How does a protein grip a site that is part grease and part charge? On our target, a bacterial GNAT family N-acetyltransferase, a helix and neighbouring strands present aliphatic and aromatic side chains, with arginines at the edges. A binder must cover the nonpolar surface while satisfying any polar groups it takes away from water.

The target sequence is: MREGPPQEEQAAADAPALETRVDQRLCYSLSFFARGELVGRAQLHFHDQRTVDIVDLFVVPERRGRGLGKAILRHCLTVARTLGARVVTAHTAPANRPAYRLFLSLGFRPCQEEHHLELDLDRI

Our starting binder is a nanobody, numbered sequentially along its chain: DVQLQESGGGLVQAGGSLRLSCAASGSISDLLAVGWWRQAPGKEREFVARILFGGITNLADSVKGRFTISIDSAENTLALQMNRLKPEDTAVYYCFALGGKIYWGQGTQVTVSS

Structure prediction before any mutation:
Amino acid sequence: MREGPPQEEQAAADAPALETRVDQRLCYSLSFFARGELVGRAQLHFHDQRTVDIVDLFVVPERRGRGLGKAILRHCLTVARTLGARVVTAHTAPANRPAYRLFLSLGFRPCQEEHHLELDLDRI
Amino acid sequence: DVQLQESGGGLVQAGGSLRLSCAASGSISDLLAVGWWRQAPGKEREFVARILFGGITNLADSVKGRFTISIDSAENTLALQMNRLKPEDTAVYYCFALGGKIYWGQGTQVTVSS
């Protein structure tokens, strides 16, 4: 009679099998300097051949309030356009009023959800 | 600063081929991106093709299947192979590079006769 009791705890056999799909995306991190000092950053994420997402647009605290955010965003749009993007996206909550107003000021519009902003580069 | 010089433009019959080259000061492989724009007479500039760092390419829909973009490491040049040329491909072609900023060449004329 085979009567060895199980000695180890069963792994979590009730968990469903997980399917993994991996998507790799190029990210360019941009650092912006004025007179040799860092004033801001942004990232460009390349989702596909036509879409660039702007992520973590940032102006150092001591330099805020002087239009640097808009200048950085304009530069990001110039880079995206030069590289052949048609659509630029950004995500920010409407409650983040300074960032939200900044994106709207350059023609971004909410699309589907309020926090998802898009700019069609062919229409500007 | 990166200096860019285009070459290889000229006159070609429709259906023909041309290969453009863009020479850069310094190593093209170290640039964040390189590519081509064009401007036809009386029209706004138009994106043609680019290569990102790591070799990821993109081409405008109007040239996909006809144009190929590549880097020639031995010559340190960016190339645009243009096949099955059409009269609407007639334009000045400008090379660009993205490094610390965006650099542009002076352009080379491509004329496709019908």

All the structures and binding changes we discuss are a computer model's predictions, not laboratory observations. Each variant is compared with the parent, the best design up to that point.

## Positions 56 and 96

We begin with I56L in CDR2 and F96Y in CDR3, and this variant is expected to be a much weaker binder. In the parent, binder Ile56 only grazes the target, while Phe96 rests against Thr82 and Leu83 of the target helix. The variant has no reliable modelled pose. Burying tyrosine's hydroxyl could be costly, but we cannot separate the mutations.

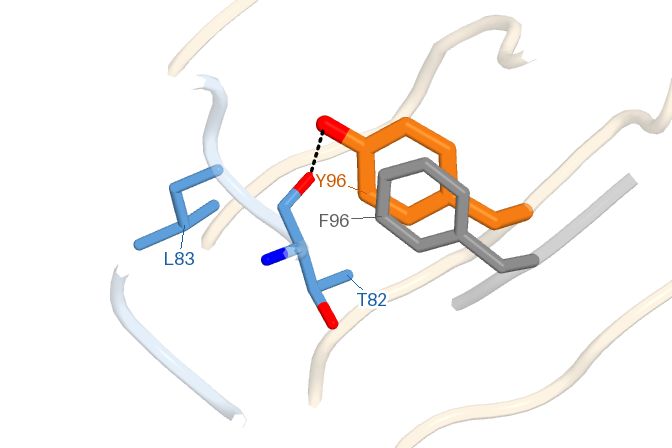
F96Y beside target Thr82 and Leu83, with the old side chain gray, the new one orange and the target blue. In every panel, a dashed line is a polar contact in that particular model; only those that persist from model to model count as bonds in the text.

## Positions 32 and 52

Next come L32I in CDR1 and L52I in CDR2, together predicted to be very harmful. Binder residue 32 still touches target Tyr28 but loses its backbone hydrogen bond to it. Residue 52 keeps target Leu26, Tyr28 and Phe46 but loses Leu83. Isoleucine branches closer to the backbone than leucine, so shape may matter here as well as hydrophobicity.

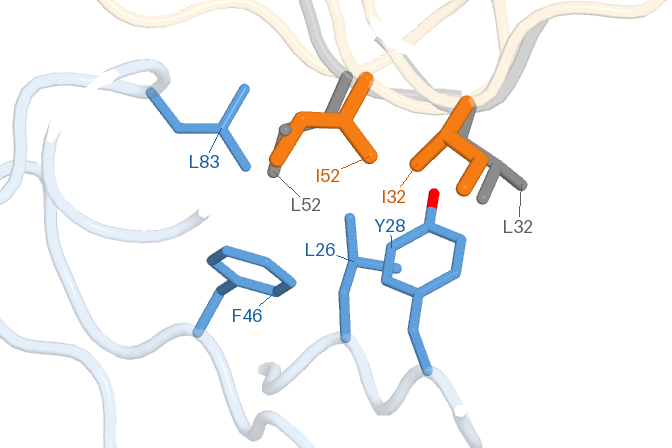
L52I and L32I with target Leu26, Tyr28, Phe46 and Leu83.

## Positions 57 and 58

The CDR2 pair T57Y and N58K is predicted to be harmless, with no clear gain. Binder residue 57 bonds to target Gln49 through its backbone, which tyrosine also supplies. Lys58 preserves asparagine's contacts with Gln49 and adds a hydrogen bond to the backbone of target Gly84. We keep the parent.

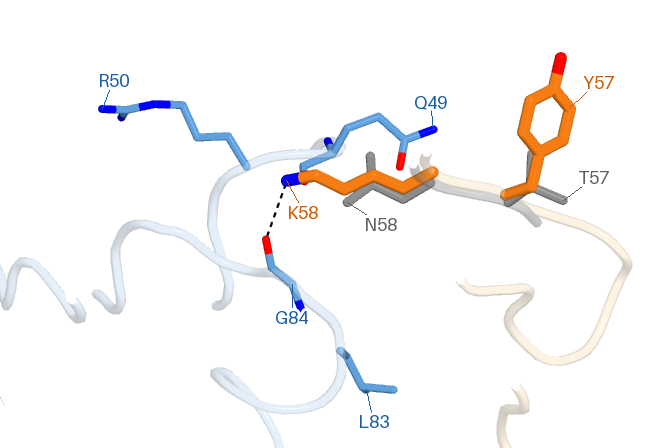
N58K and T57Y with target Gln49, Arg50, Leu83 and Gly84.

## Position 50

Now reverse a charge in CDR2: R50E is expected to give a far weaker binder, with no dependable pose. The binder's Arg50 hydrogen-bonds to target Gln49 and to the backbone of Leu83, and also lies against Leu83. Glutamate is shorter and cannot donate a hydrogen bond to a backbone carbonyl, which plausibly explains the loss.

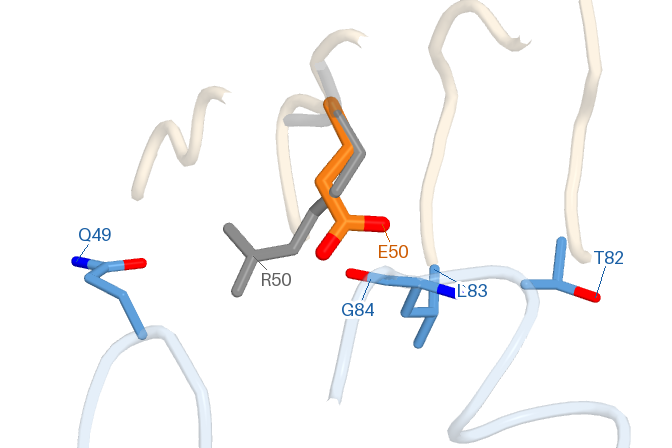
R50E laid onto the parent's pose, near target Gln49, Thr82, Leu83 and Gly84.

## Positions 32 and 100

With L32F in CDR1 and G100D in CDR3, we get a variant expected to be a stronger binder. Binder Leu32 contacted only target Tyr28. Phe32 gives up the backbone hydrogen bond but spreads across target Leu26, Cys27, Tyr28, Phe46 and Leu83. Asp100 just brushes Tyr28, where glycine had no steady contact, and binder Asp61 gains a salt bridge to target Arg86. A ring filling a nonpolar patch is an attractive explanation, though neither mutation is tested alone. This becomes the parent.

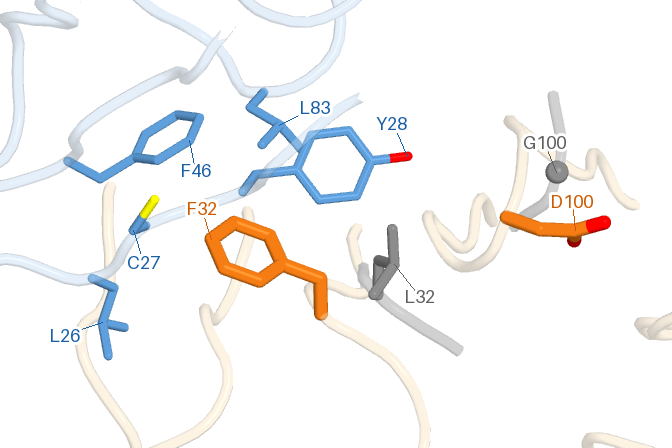
L32F and G100D with target Leu26, Cys27, Tyr28, Phe46 and Leu83.

## Positions 32, 50 and 102

Combining F32G, R50K and, in CDR3, I102G is predicted to be severely harmful. The glycines remove the binder's ring from that patch and the side chain covering target Val79 and Thr82. Lysine keeps the charge but lacks the guanidinium of the arginine bonded to target Leu83. No trustworthy pose emerges, and any of the three could be responsible.

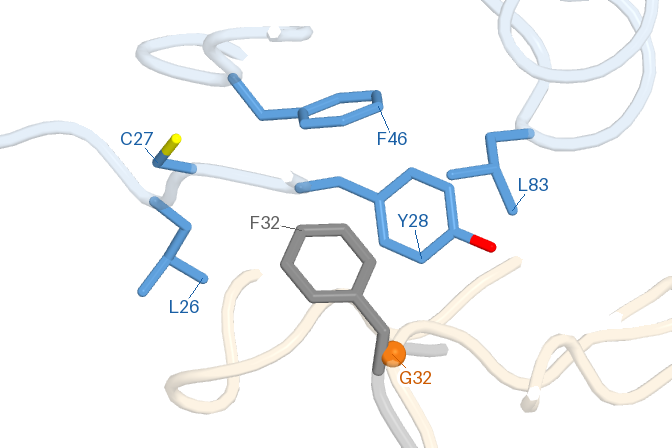
F32G laid onto the parent's pose, with target Leu26, Cys27, Tyr28, Phe46 and Leu83.

## Position 53

F53N, in CDR2, is predicted to be helpful. Both side chains make only glancing contact with target Leu26, so local packing does not explain the result. Elsewhere, binder Asn58 moves its hydrogen bond from the backbone of target Gln49 to that of Asp48, Ile56 meets target Asp48, and framework Phe47 reaches target Arg50. Perhaps the loop settles differently. We carry F53N forward.

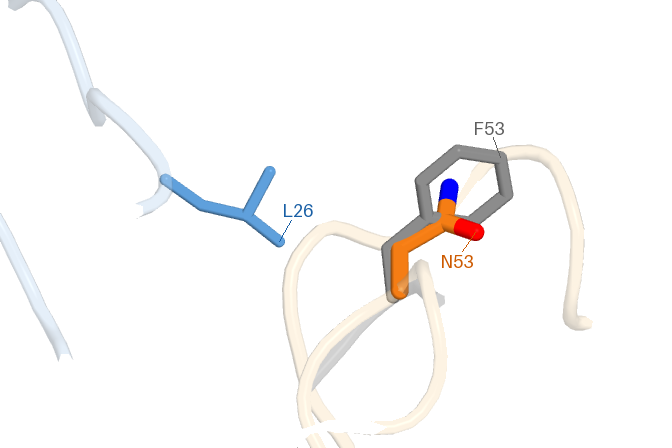
F53N beside target Leu26.

## Positions 32, 50 and 98

The variant bearing F32L, R50S and, in CDR3, L98D is expected to be a much weaker binder, and its placement is uncertain. Leucine shrinks the binder's side chain at 32, and serine probably cannot reach the backbone of target His47 and Leu83 as arginine does. Aspartate puts a charge where binder Leu98 nestles among target Tyr28, Val79 and Leu83. All three are plausible liabilities.

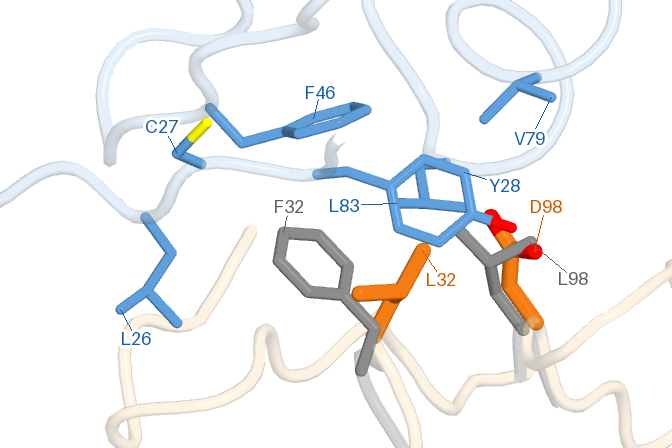
F32L and L98D laid onto the parent's pose, with target Leu26, Cys27, Tyr28, Phe46, Val79 and Leu83.

## Position 96

On its own, F96L is predicted to be very harmful, leaving no convincing pose. Leucine remains hydrophobic, but is smaller than phenylalanine and not flat. We can infer that contact with target Thr82 and Leu83 depends on the shape of the binder's ring.

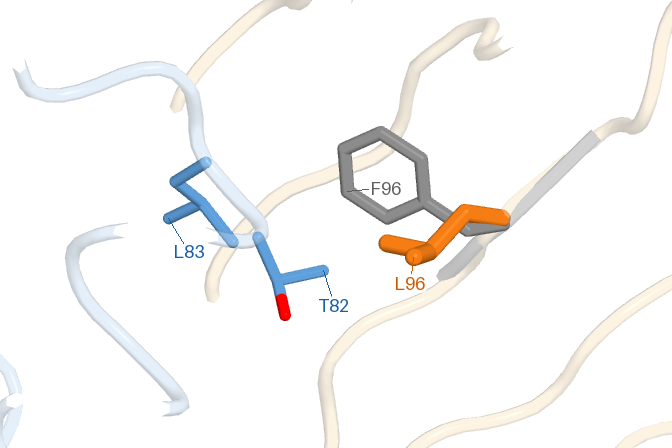
F96L laid onto the parent's pose, beside target Thr82 and Leu83.

## Positions 59 and 96

Pair L59W in CDR2 with F96N, and we expect a far weaker binder. Binder Leu59 hardly meets target Arg50, whereas Phe96 sits directly on the helix. The model cannot place this variant with confidence. A small polar amide seems a poor substitute for the ring, although tryptophan's bulk may also contribute.

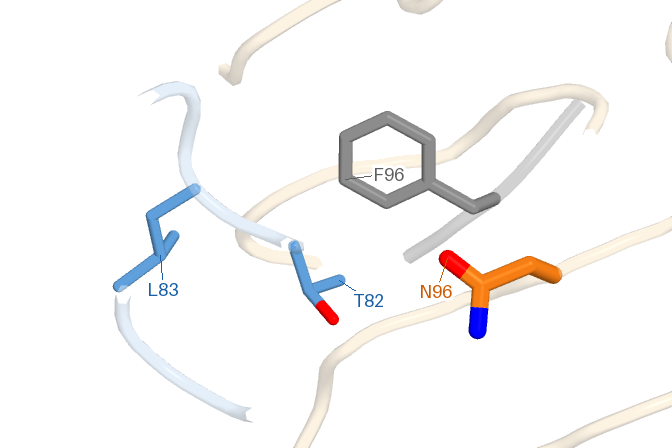
F96N beside target Thr82 and Leu83.

## Position 58

N58Q adds a single methylene and is predicted to be strongly harmful, again without a reliable pose. Binder Asn58 bonds to the backbone of target Asp48 and leans on target Arg50. Glutamine might misplace the amide, but the longer lysine was tolerated in an earlier pair, so these contacts offer no simple explanation.

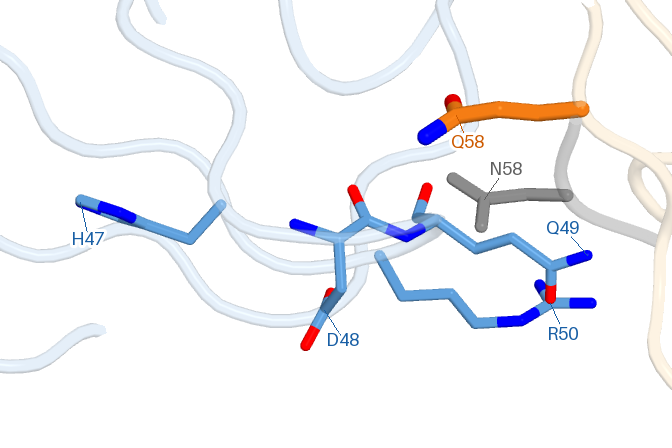
N58Q with target His47, Asp48, Gln49 and Arg50.

## Positions 96 and 99

Two CDR3 mutations, F96H and G99W, yield what is expected to be a much weaker binder. Histidine offers target Thr82 and Leu83 a smaller, more polar ring. Binder Gly99 makes a backbone hydrogen bond to target Tyr28, which a bulky tryptophan could disturb. With the pose unresolved, both ideas remain conjecture.

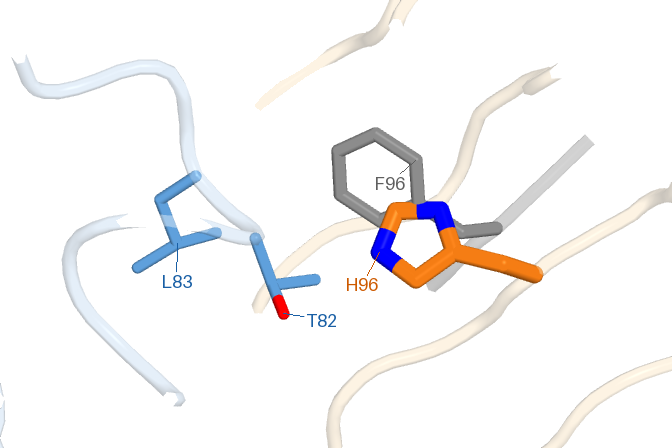
F96H beside target Thr82 and Leu83.

## Another ring at 96

What about F96W? It is predicted to be very harmful. Tryptophan still contacts target Thr82 and Leu83, but binder Phe32 loses target Leu26, Cys27 and Phe46, while gaining a backbone hydrogen bond to Tyr28. The larger ring apparently shifts the fit, at a cost paid elsewhere in the interface.

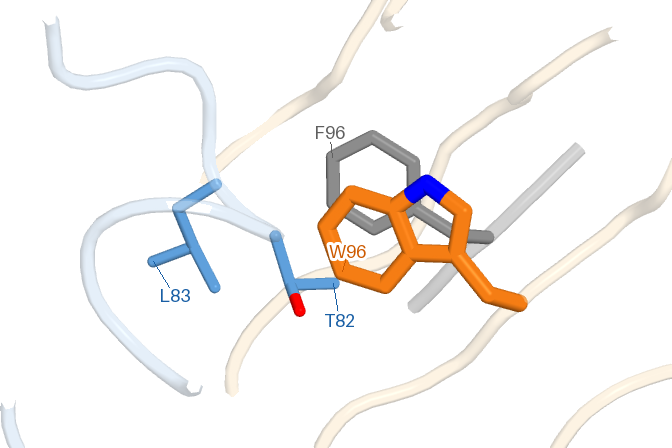
F96W beside target Thr82 and Leu83.

## Positions 54, 56 and 58

Changing CDR2 with G54N, I56S and N58A gives a variant expected to be a stronger binder. Binder Asn54 rests on target Leu26, where glycine had no lasting contact. Ser56 relinquishes isoleucine's contacts with target Gln24 and Asp48. Ala58 loses the hydrogen bond to Asp48 but stays against target Arg50. Those lost contacts seem dispensable in this combination, though no single mutation can claim the credit. All three enter the parent.

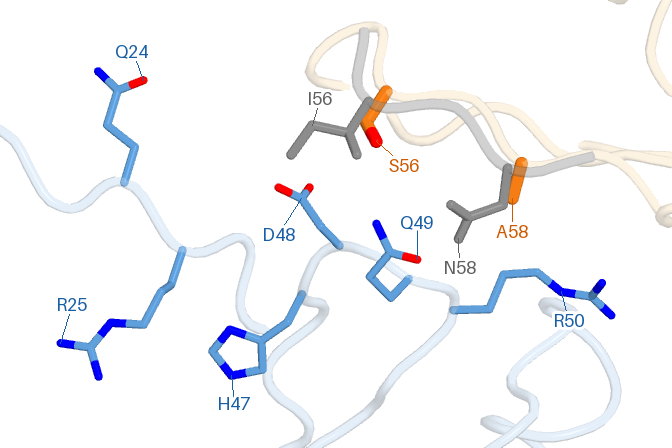
N58A and I56S with target Gln24, Arg25, His47, Asp48, Gln49 and Arg50.

## Position 59

L59F is predicted to be harmless, leaving binding about the same. Both side chains merely skim target Arg50, so the ring probably finds little to cover. The parent stands.

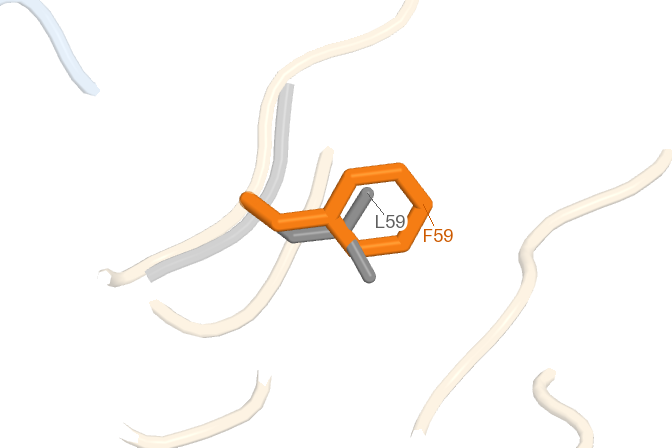
L59F, with no target residue close enough to be drawn.

## Position 102

For I102F, the prediction is harmless but no better. Binder Phe102 keeps target Val79 and Thr82 and adds Leu83, while binder Leu59 and Asp61 gain polar contacts with target Arg50. However, binder Phe96 loses target Thr82, and Leu98 loses Val79. The gains and losses may cancel, and we retain isoleucine.

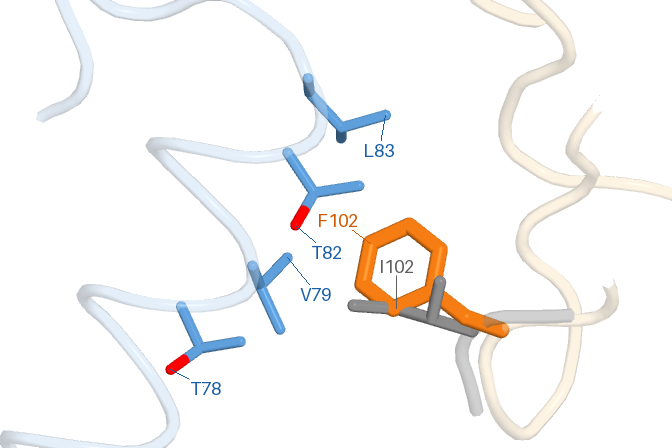
I102F with target Thr78, Val79, Thr82 and Leu83.

## What this target wants

The best design carries L32F, F53N, G54N, I56S, N58A and G100D. It has a confidently modelled interface and is expected to be a much stronger binder than our starting nanobody.

Its sequence is: DVQLQESGGGLVQAGGSLRLSCAASGSISDLFAVGWWRQAPGKEREFVARILNNGSTALADSVKGRFTISIDSAENTLALQMNRLKPEDTAVYYCFALGDKIYWGQGTQVTVSS

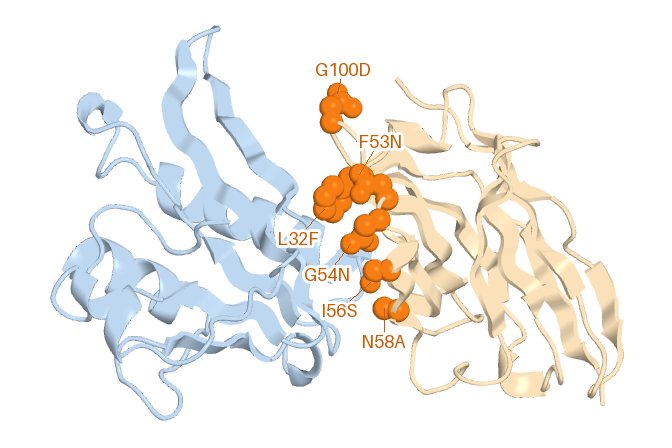
The final complex, with the target pale blue, the binder pale orange and side chains that differ from the start as orange spheres.

The predictions favor a closely fitted nonpolar surface. Binder Phe32 and Leu52 cover the patch around target Leu26 and Phe46, while Phe96, Leu98 and Ile102 cover the helix at Val79, Thr82 and Leu83. Framework Trp37, Phe47 and Trp104 extend that cover, though none is varied here.

Around this core, the predictions favor arginine at binder position 50, bonded to the backbone of target Leu83. Binder Gly99 bonds to target Tyr28, and Asp61 pairs with target Arg86. At the CDR2 edge, asparagine is favored at 53, as is the combination of Asn54, Ser56 and Ala58.

The predictions argue against replacing binder Phe96, since smaller and larger substitutes both fare badly even alone, and against glutamate at 50 or glutamine at 58. With less certainty, they discourage shrinking Phe32, charging position 98, or putting isoleucine at both 32 and 52. Phenylalanine at 59 or 102 is tolerated but brings no predicted gain.